User: The target is an acyltransferase from Lactobacillaceae, possibly a single domain of it, and the design is a 72-residue minibinder. How does it sit?

Target: MINLGTNGPPTKHDINSVLKTVGSKRQIFWINTRVPRHWQNTTNRLISQTAKKHANVHVVNWYRASKGHAGWFASDRVHVDLTGAIHYTHTLAAEIAKDLN

Starting design: QIYIVALNPESPSSKTLQKEILKEFVEIFDEIFDKHDIKSIEEIEKALKKALKKIRKVAKKYGRDAEFRFFQ

A model of the two together, with the target as the first chain:
């Protein structure tokens, strides 16, 4: 479970470091981001590209799940509030369950 | 079959995750998700909450607890 979008896009070095440490025998659920920042789309594109290149990497599409739900975010519109945290965990769990089946 | 979710901590330098911290997170996920009876969304959510409590303890050990506040 990786949340890369809160403070800027990961570098390719950061991505490769995670892949190397976790290894290819484990499934990685990489969560994309919804943030009011100019780098949001670049970050989400990098996550999608990584999942396309590595069969063990799966995108958890928080960006899509959180669309239209400003009430799930704290006043900074970056961090989730209590309701948002519940939905964030659910979005992740649903993707994991999909891959188990 | 082992399912791992790699967590990248939220921080001013969240682009870089220390290898030592990542290894401890991998061990937590390995322990919790190595059970064959975790398949439903509800059971996965319960396992995630358990893993996140342990992840926050590790984050606190390295002075990074604030980076995981949305998992409270």
């Amino acid at each position: 479970m990786i949340n890369l979008g809160t403070n800027g896009p990961p570098t390719k070095h950061d991505i490769n470091s995670v892949l190397k440490t976790v290894g290819s025998k484990r499934q990685i659920f990489w969560i994309n981001t919804r943030v009011p920042r100019h780098w949001q789309n670049t970050t989400n594109r990098l996550i999608s590209q990584t999942a396309k290149k590595h069969a063990n990497v799966h995108v958890v599409n928080w960006y899509r799940a959180s669309k239209g739900h400003a009430g799930w975010f704290a006043s900074d519109r970056v961090h989730v509030d209590l309701t948002g945290a519940i939905h964030y965990t659910h979005t992740l769990a649903a993707e994991i369950a999909k891959d188990l089946n | 079959q082992i399912y791992i979710v790699a967590l990248n901590p939220e921080s001013p330098s969240s682009k870089t995750l220390q290898k030592e911290i990542l290894k401890e997170f991998v061990e937590i996920f390995d322990e919790i998700f190595d059970k064959h009876d975790i398949k439903s969304i509800e059971e996965i959510e319960k396992a995630l909450k358990k893993a996140l409590k342990k992840i926050r303890k590790v984050a606190k050990k390295y002075g990074r607890d604030a980076e995981f506040r949305f998992f409270q």

Advisor: The binder's second helix lays Ile41, Ile44, Glu45 and Leu48 along the target helix spanning Thr89 to Ala97. Its first helix sets Leu22 and Val26 against the target's Val18, Thr21 and Val22, while Asp30 forms a salt bridge with the target's Arg26. Binder Ala6, on the first strand, pairs with the target's N-terminal backbone, and binder Phe70 and Phe71 reach the target's Tyr88. All structures and outcomes here are predictions from a model, with no experiment behind them.

User: What do A6I and S14G do?

Advisor: The mutant ties with the starting design in silico. Binder residue 6 gives up backbone bonds to the target's Met1 and Ile2, pairing instead with its Phe29 and touching its Val18 and Ile28. One strand contact seems to be traded for another. Loop position 14 makes no lasting contact either way.

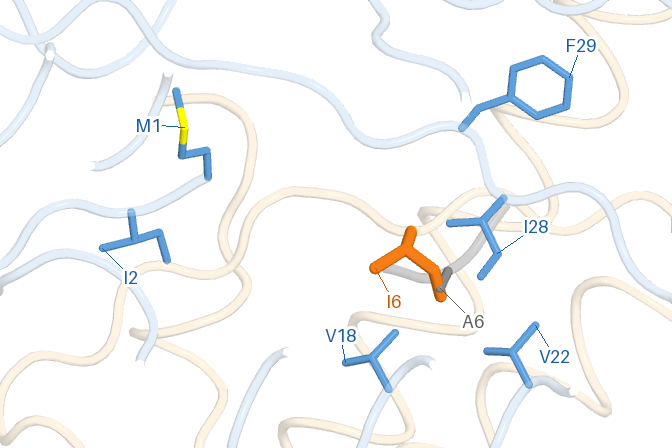
A6I is shown with the target's Met1, Ile2, Val18, Ile28 and Phe29, with the old side chain gray, the new one orange and target residues blue. Dashes in these pictures mark polar contacts in a single prediction; the text goes by what most predictions agree on, which may be fewer bonds.

User: And N8D with K15S?

Advisor: The predicted effect is neutral. The binder's strand residue Asn8 and loop residue Lys15 only graze the target, and neither replacement holds a contact, so there is probably little to lose.

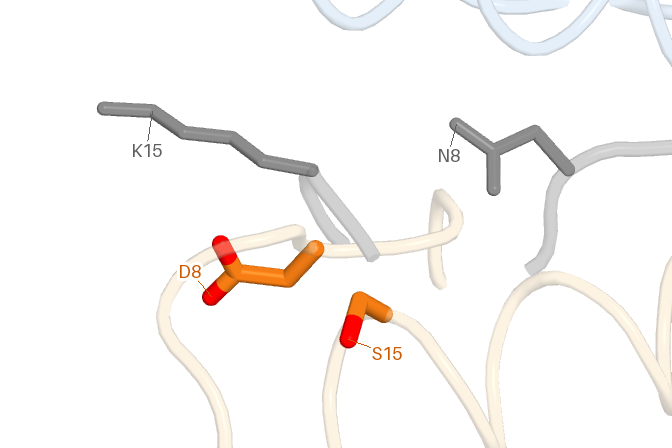
N8D and K15S are shown, with no target residue close enough to draw.

User: What about E10D, V26T and I41G?

Advisor: This mutant underperforms badly in silico, and no reliable complex emerges. Glycine removes the side chain that covered the target's His90, Ala93 and Ala94, threonine brings polarity beside its Val22, and aspartate shortens the loop residue at its His79. Lost hydrophobic contact is a plausible cause, though no replacement is isolated.

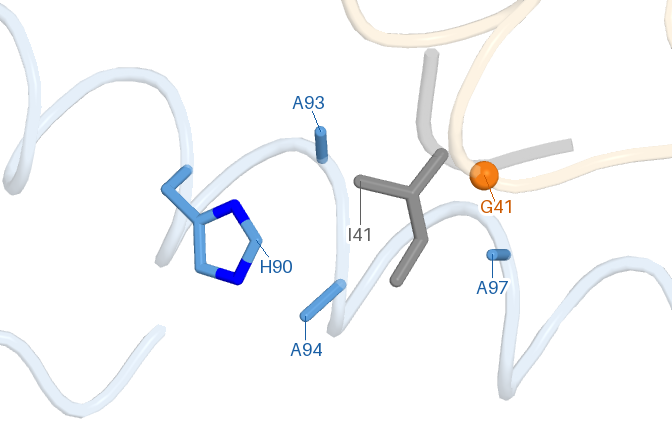
I41G is shown with the target's His90, Ala93, Ala94 and Ala97.

User: How do Y3E and D30I fare?

Advisor: The predicted effect is strongly negative, leaving the binder's placement uncertain. Isoleucine cannot keep the salt bridge to the target's Arg26, and glutamate puts a charge on the binder's strand where tyrosine brushed the target's Gln27 and Phe29. Either could be responsible.

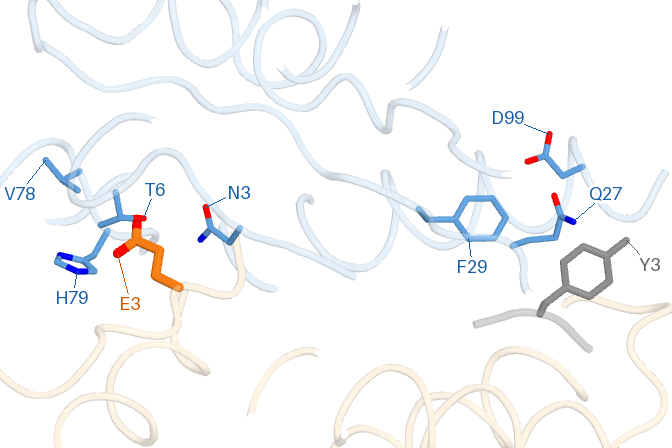
Y3E is shown with target residues including Gln27 and Phe29.

User: What happens with S14E, V26K and I44S?

Advisor: The mutant underperforms by a wide margin in silico, with no dependable pose. Binder Ser14 had no steady partner, but Ile44 lay against the target's Ala93, Ile96 and Ala97, which small, polar serine would cover poorly. Lysine at 26 may also be repelled by the target's Arg26.

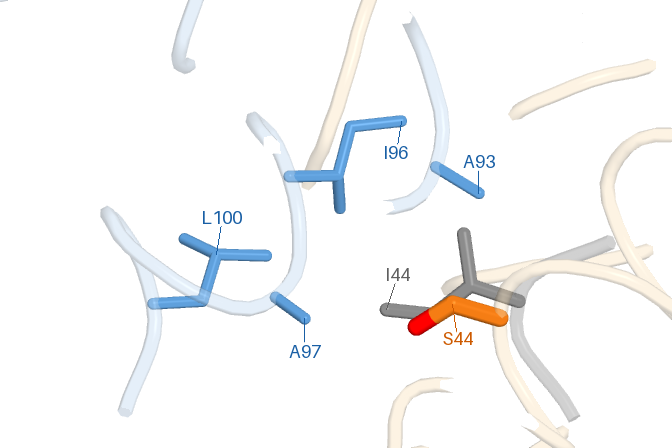
I44S is shown with the target's Ala93, Ile96, Ala97 and Leu100.

User: And the loop replacements K39N and F71R?

Advisor: Their predicted effect is negative. Binder Phe71 rested on the target's Met1 and Tyr88, whereas arginine merely skims its Val80, and the pose moves. Position 39 is marginal before and after, so the lost ring is the likelier cause.

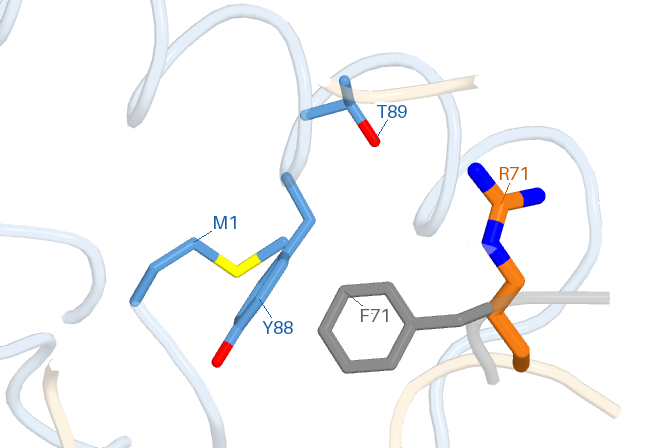
F71R is shown with the target's Met1, Tyr88 and Thr89.

User: What do A6Y, E10Q and K39E do?

Advisor: The mutant underperforms in silico. Binder Tyr6 touches the target's Val18 but lacks alanine's backbone pairing, Gln10 leaves the target's His79 for its Gly5 and Asn7, and Glu39 finds no partner. The binder shifts, perhaps to accommodate the bulky ring.

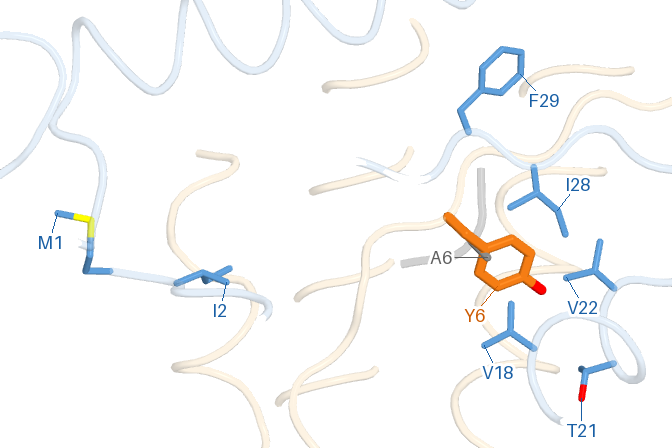
A6Y is shown with target residues including Met1, Ile2 and Val18.

User: What about A6N with F70V?

Advisor: The predicted effect is negative. Binder Asn6 loses the backbone pairing and only brushes the target's Ile31. Val70 still reaches the target's Val80, but not the Asn3 and Tyr88 that the larger phenylalanine touched. The two losses may add up.

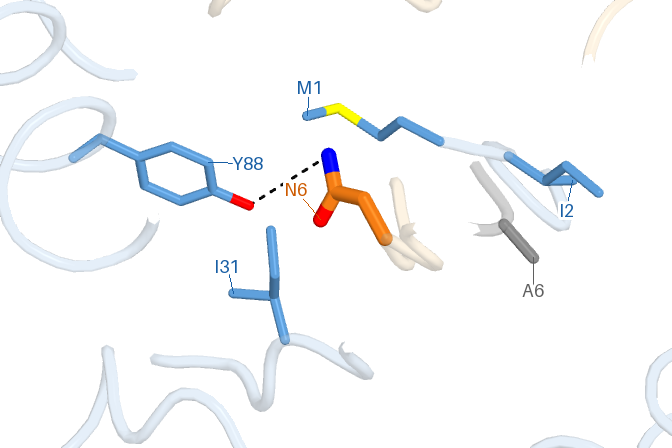
A6N is shown with the target's Met1, Ile2, Ile31 and Tyr88.

User: And D30R with L48V?

Advisor: In silico it underperforms severely, and the model cannot settle on a complex. Arginine puts a like charge where aspartate paired with the target's Arg26. Valine is shorter than the leucine that reached the target's Leu92, Ala93 and Ile96, and less suited to a helix. Both could contribute.

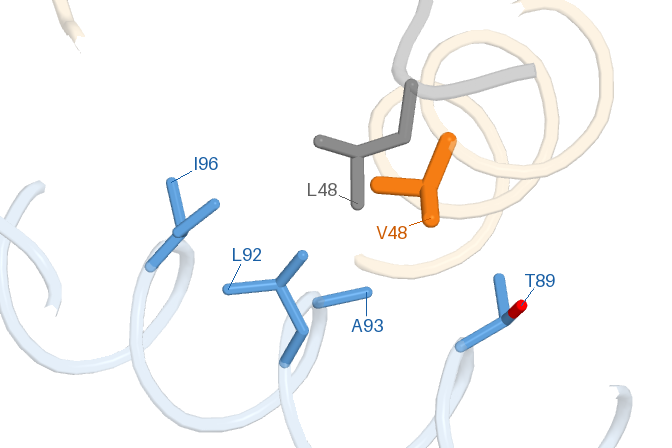
L48V is shown with the target's Thr89, Leu92, Ala93 and Ile96.

User: How do A6N, F29Y and A59Y fare?

Advisor: This mutant outperforms the starting design in silico and becomes the incumbent. Binder Asn6 now lies against the target's Leu4 and hydrogen-bonds to its Ile31 backbone, while its own backbone bonds to the target's Tyr88. Neither new helical tyrosine holds a steady contact here. Since A6N also appeared in a weaker mutant, its value seems to depend on the accompanying residues.

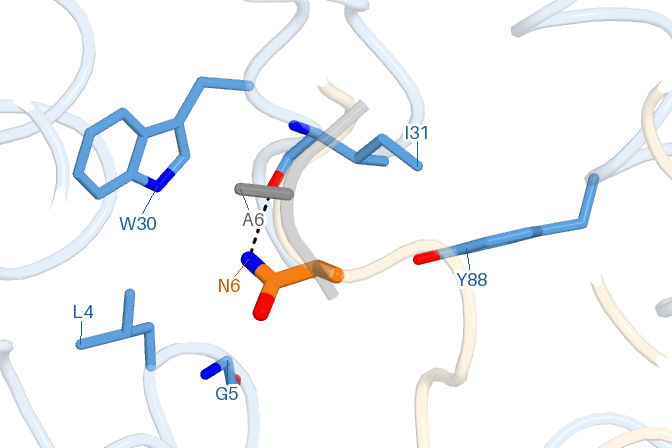
A6N is shown with the target's Leu4, Gly5, Trp30, Ile31 and Tyr88.

User: On that incumbent, what do Y3F and I4V do?

Advisor: The predicted effect is neutral, so neither is kept. Like the tyrosine, binder Phe3 touches the target's Val22 and pairs with its Gln27 and Phe29 backbone, suggesting the hydroxyl is dispensable. Val4, next along the strand, retains the target's Ile31 and Leu92 but falls short of Ile96.

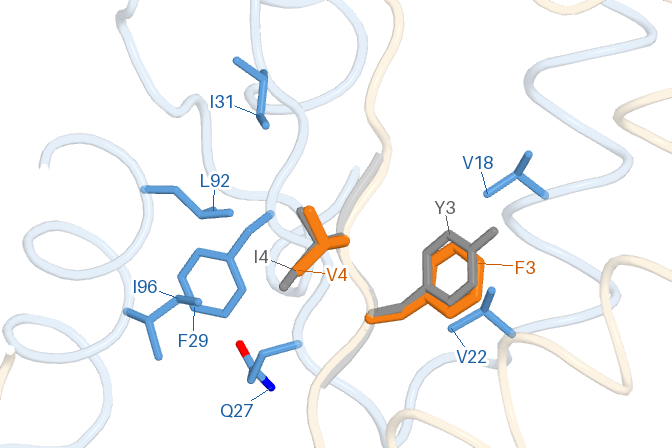
Y3F and I4V are shown with target residues including Val22, Phe29, Leu92 and Ile96.

User: And Q1G with Y3F?

Advisor: The predicted effect is positive, making this the new incumbent. Binder Gly1 drops glutamine's contact with the target's Arg26 but keeps the backbone bond to its Gln27. Phe3 adds the target's Ile2 and Val18, a hydrophobic setting that suits it, and binder Ile4 gains a backbone bond to that Ile2. The strand may seat better, though neither replacement is tested alone.

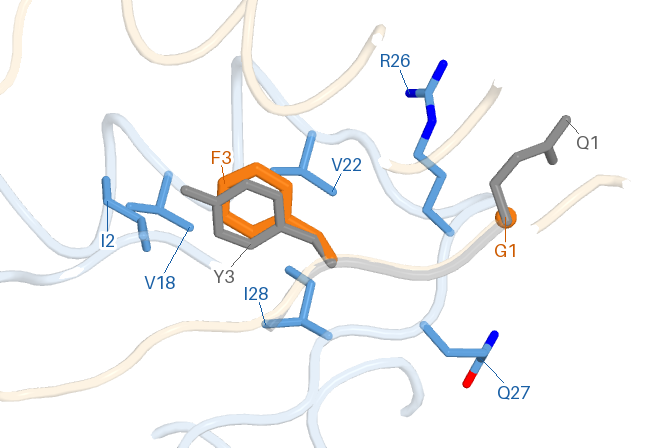
Q1G and Y3F are shown with target residues including Ile2, Val18, Val22 and Gln27.

User: What about I4Q, L17F and L48F?

Advisor: The mutant underperforms heavily in silico, and its pose shifts. Polar Gln4 loses isoleucine's contacts with the target's Met1, Leu92 and Ile96. In the binder's loop, Phe17 loses leucine's hold on the target's Ile2, Leu4 and Asp14, while Phe48 trades the target's Ala93 for Thr89. These sites may need aliphatic side chains of about the original size.

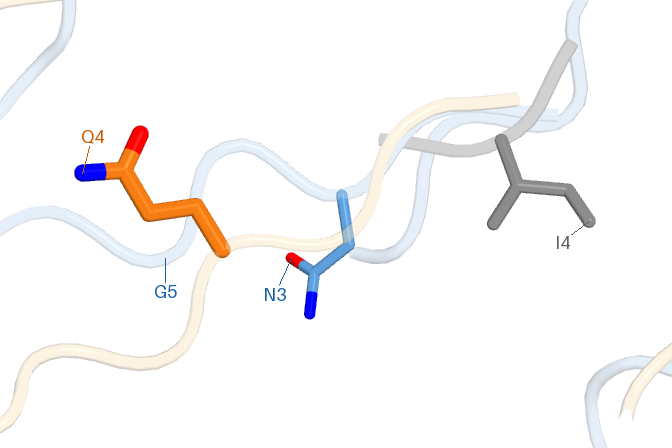
I4Q is shown with the target's Asn3 and Gly5.

User: How do K15S, V26I and F70V fare?

Advisor: They leave the prediction about level, and the incumbent stays. Binder Ile26 keeps the target's Val22 and Arg26 and adds Thr21, while position 15 stays out of contact. Val70 has only a faint hold on the target's Met1 and Tyr88, which new contacts from binder Phe71 and Gln72 may offset.

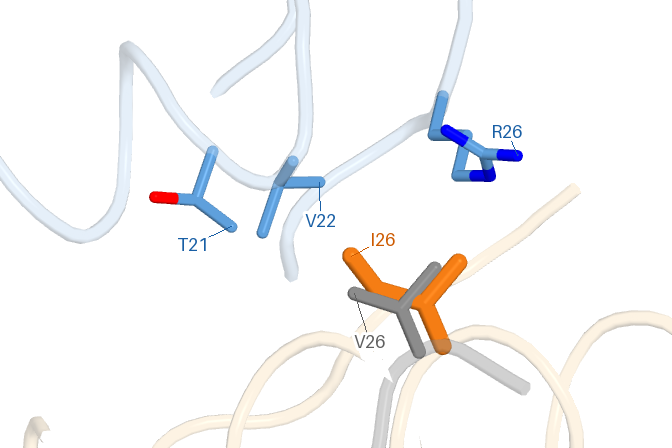
V26I is shown with the target's Thr21, Val22 and Arg26.

User: And L17K, V26L and E45D?

Advisor: The predicted effect is sharply negative, with the binder displaced. Charged Lys17 abandons the target's Ile2, Leu4 and Asp14, and Leu26 loses its Val22. The shorter Asp45 no longer hydrogen-bonds to the target's His90. With several sites weakened together, the cause cannot be narrowed down.

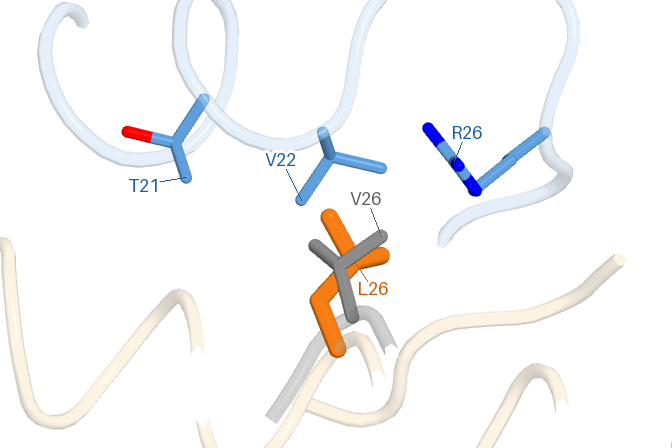
V26L is shown with the target's Thr21, Val22 and Arg26.

User: What do N6H, N8D and T16K do?

Advisor: The mutant matches the incumbent in silico without replacing it. Binder His6 preserves asparagine's backbone pairing with the target's Ile2 and Leu4 and its hydrogen bond to Tyr88, which may be what matters here. Asp8 swaps backbone pairing for bonds to the target's Asn3 and His79, and loop position 16 stays clear of the target.

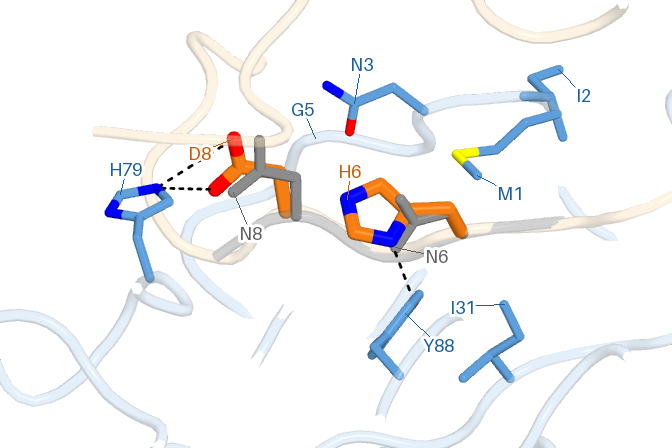
N6H and N8D are shown with target residues including Ile2, Asn3, His79 and Tyr88.

User: What about I44Q, L48A and F70S?

Advisor: It underperforms by far in silico. Binder Gln44 loses the target's Ala97 and Leu100, Ala48 no longer reaches its Leu92 and Ala93, and Ser70 leaves its Met1 and Tyr88 for His79. Each replacement removes hydrophobic surface, which probably loosens the interface.

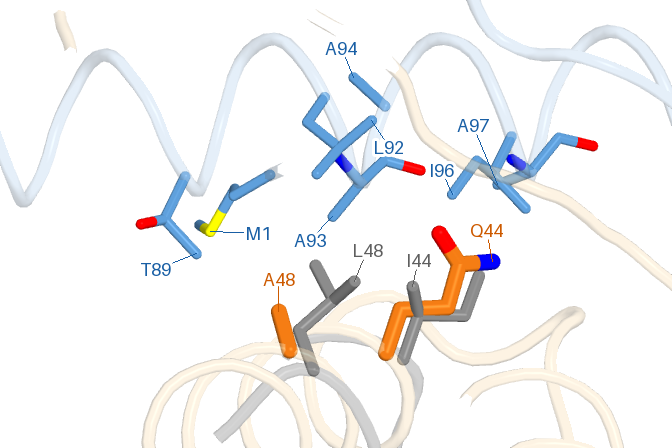
I44Q and L48A are shown with target residues including Leu92, Ala93, Ile96 and Ala97.

User: And P9R with F70V?

Advisor: The predicted effect is neutral, and neither is carried forward. Binder Pro9 nestled against the target's Val35, Trp39 and Val78, whereas arginine runs along its loop from Gly5 to Gly8. Val70 only grazes the target's Met1. The new loop contacts may compensate.

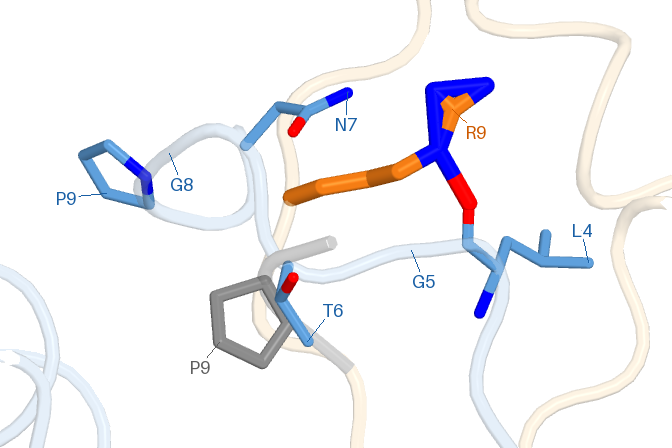
P9R is shown with the target's stretch from Leu4 to Pro9.

User: Which design is best overall?

Advisor: The incumbent, with Q1G, Y3F, A6N, F29Y and A59Y, greatly outperforms the start in silico and has a confidently predicted interface. In this complex, binder Tyr29 and Tyr59 hydrogen-bond to the backbone of the target's Met1 and Asn3, respectively.

Final design: GIFIVNLNPESPSSKTLQKEILKEFVEIYDEIFDKHDIKSIEEIEKALKKALKKIRKVYKKYGRDAEFRFFQ

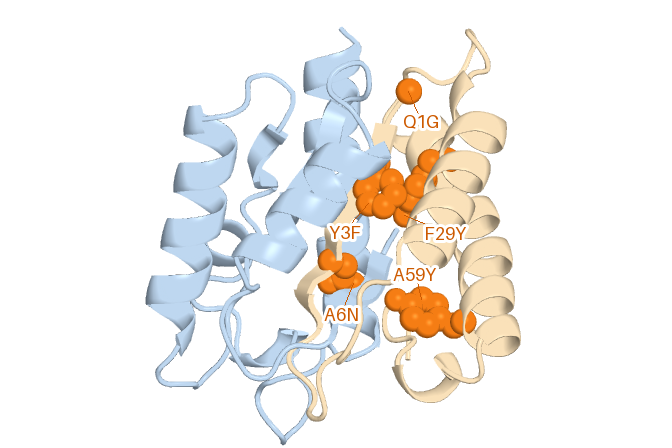
The final complex is shown with the target pale blue, the binder pale orange and side chains that differ from the start as orange spheres.

User: What does this target want from a binder?

Advisor: The predictions favor a binder strand that pairs with both the target's N-terminal residues and its Gln27 to Ile31 strand. That binder strand does well with glycine at 1, an aromatic ring at 3, isoleucine or valine at 4, and asparagine or histidine at 6, near the target's Tyr88.

They also favor aliphatic cover: binder Ile41, Ile44 and Leu48 over the target helix around Ala93, Leu17 by the target's Ile2 and Leu4, and valine or isoleucine at 26 by its Val22. The favored design keeps acidic Asp30 and Glu45 facing the target's Arg26 and His90, tyrosines at 29 and 59, and Phe71. Binder positions 8, 9 and 14 to 16 look more forgiving, and 70 accepts valine in the improved design.

The changes to avoid are shrinking the aliphatic anchors, making them polar or much bulkier, and removing the charge opposite the target's Arg26. Every mutant combines replacements, so these individual preferences remain inferences.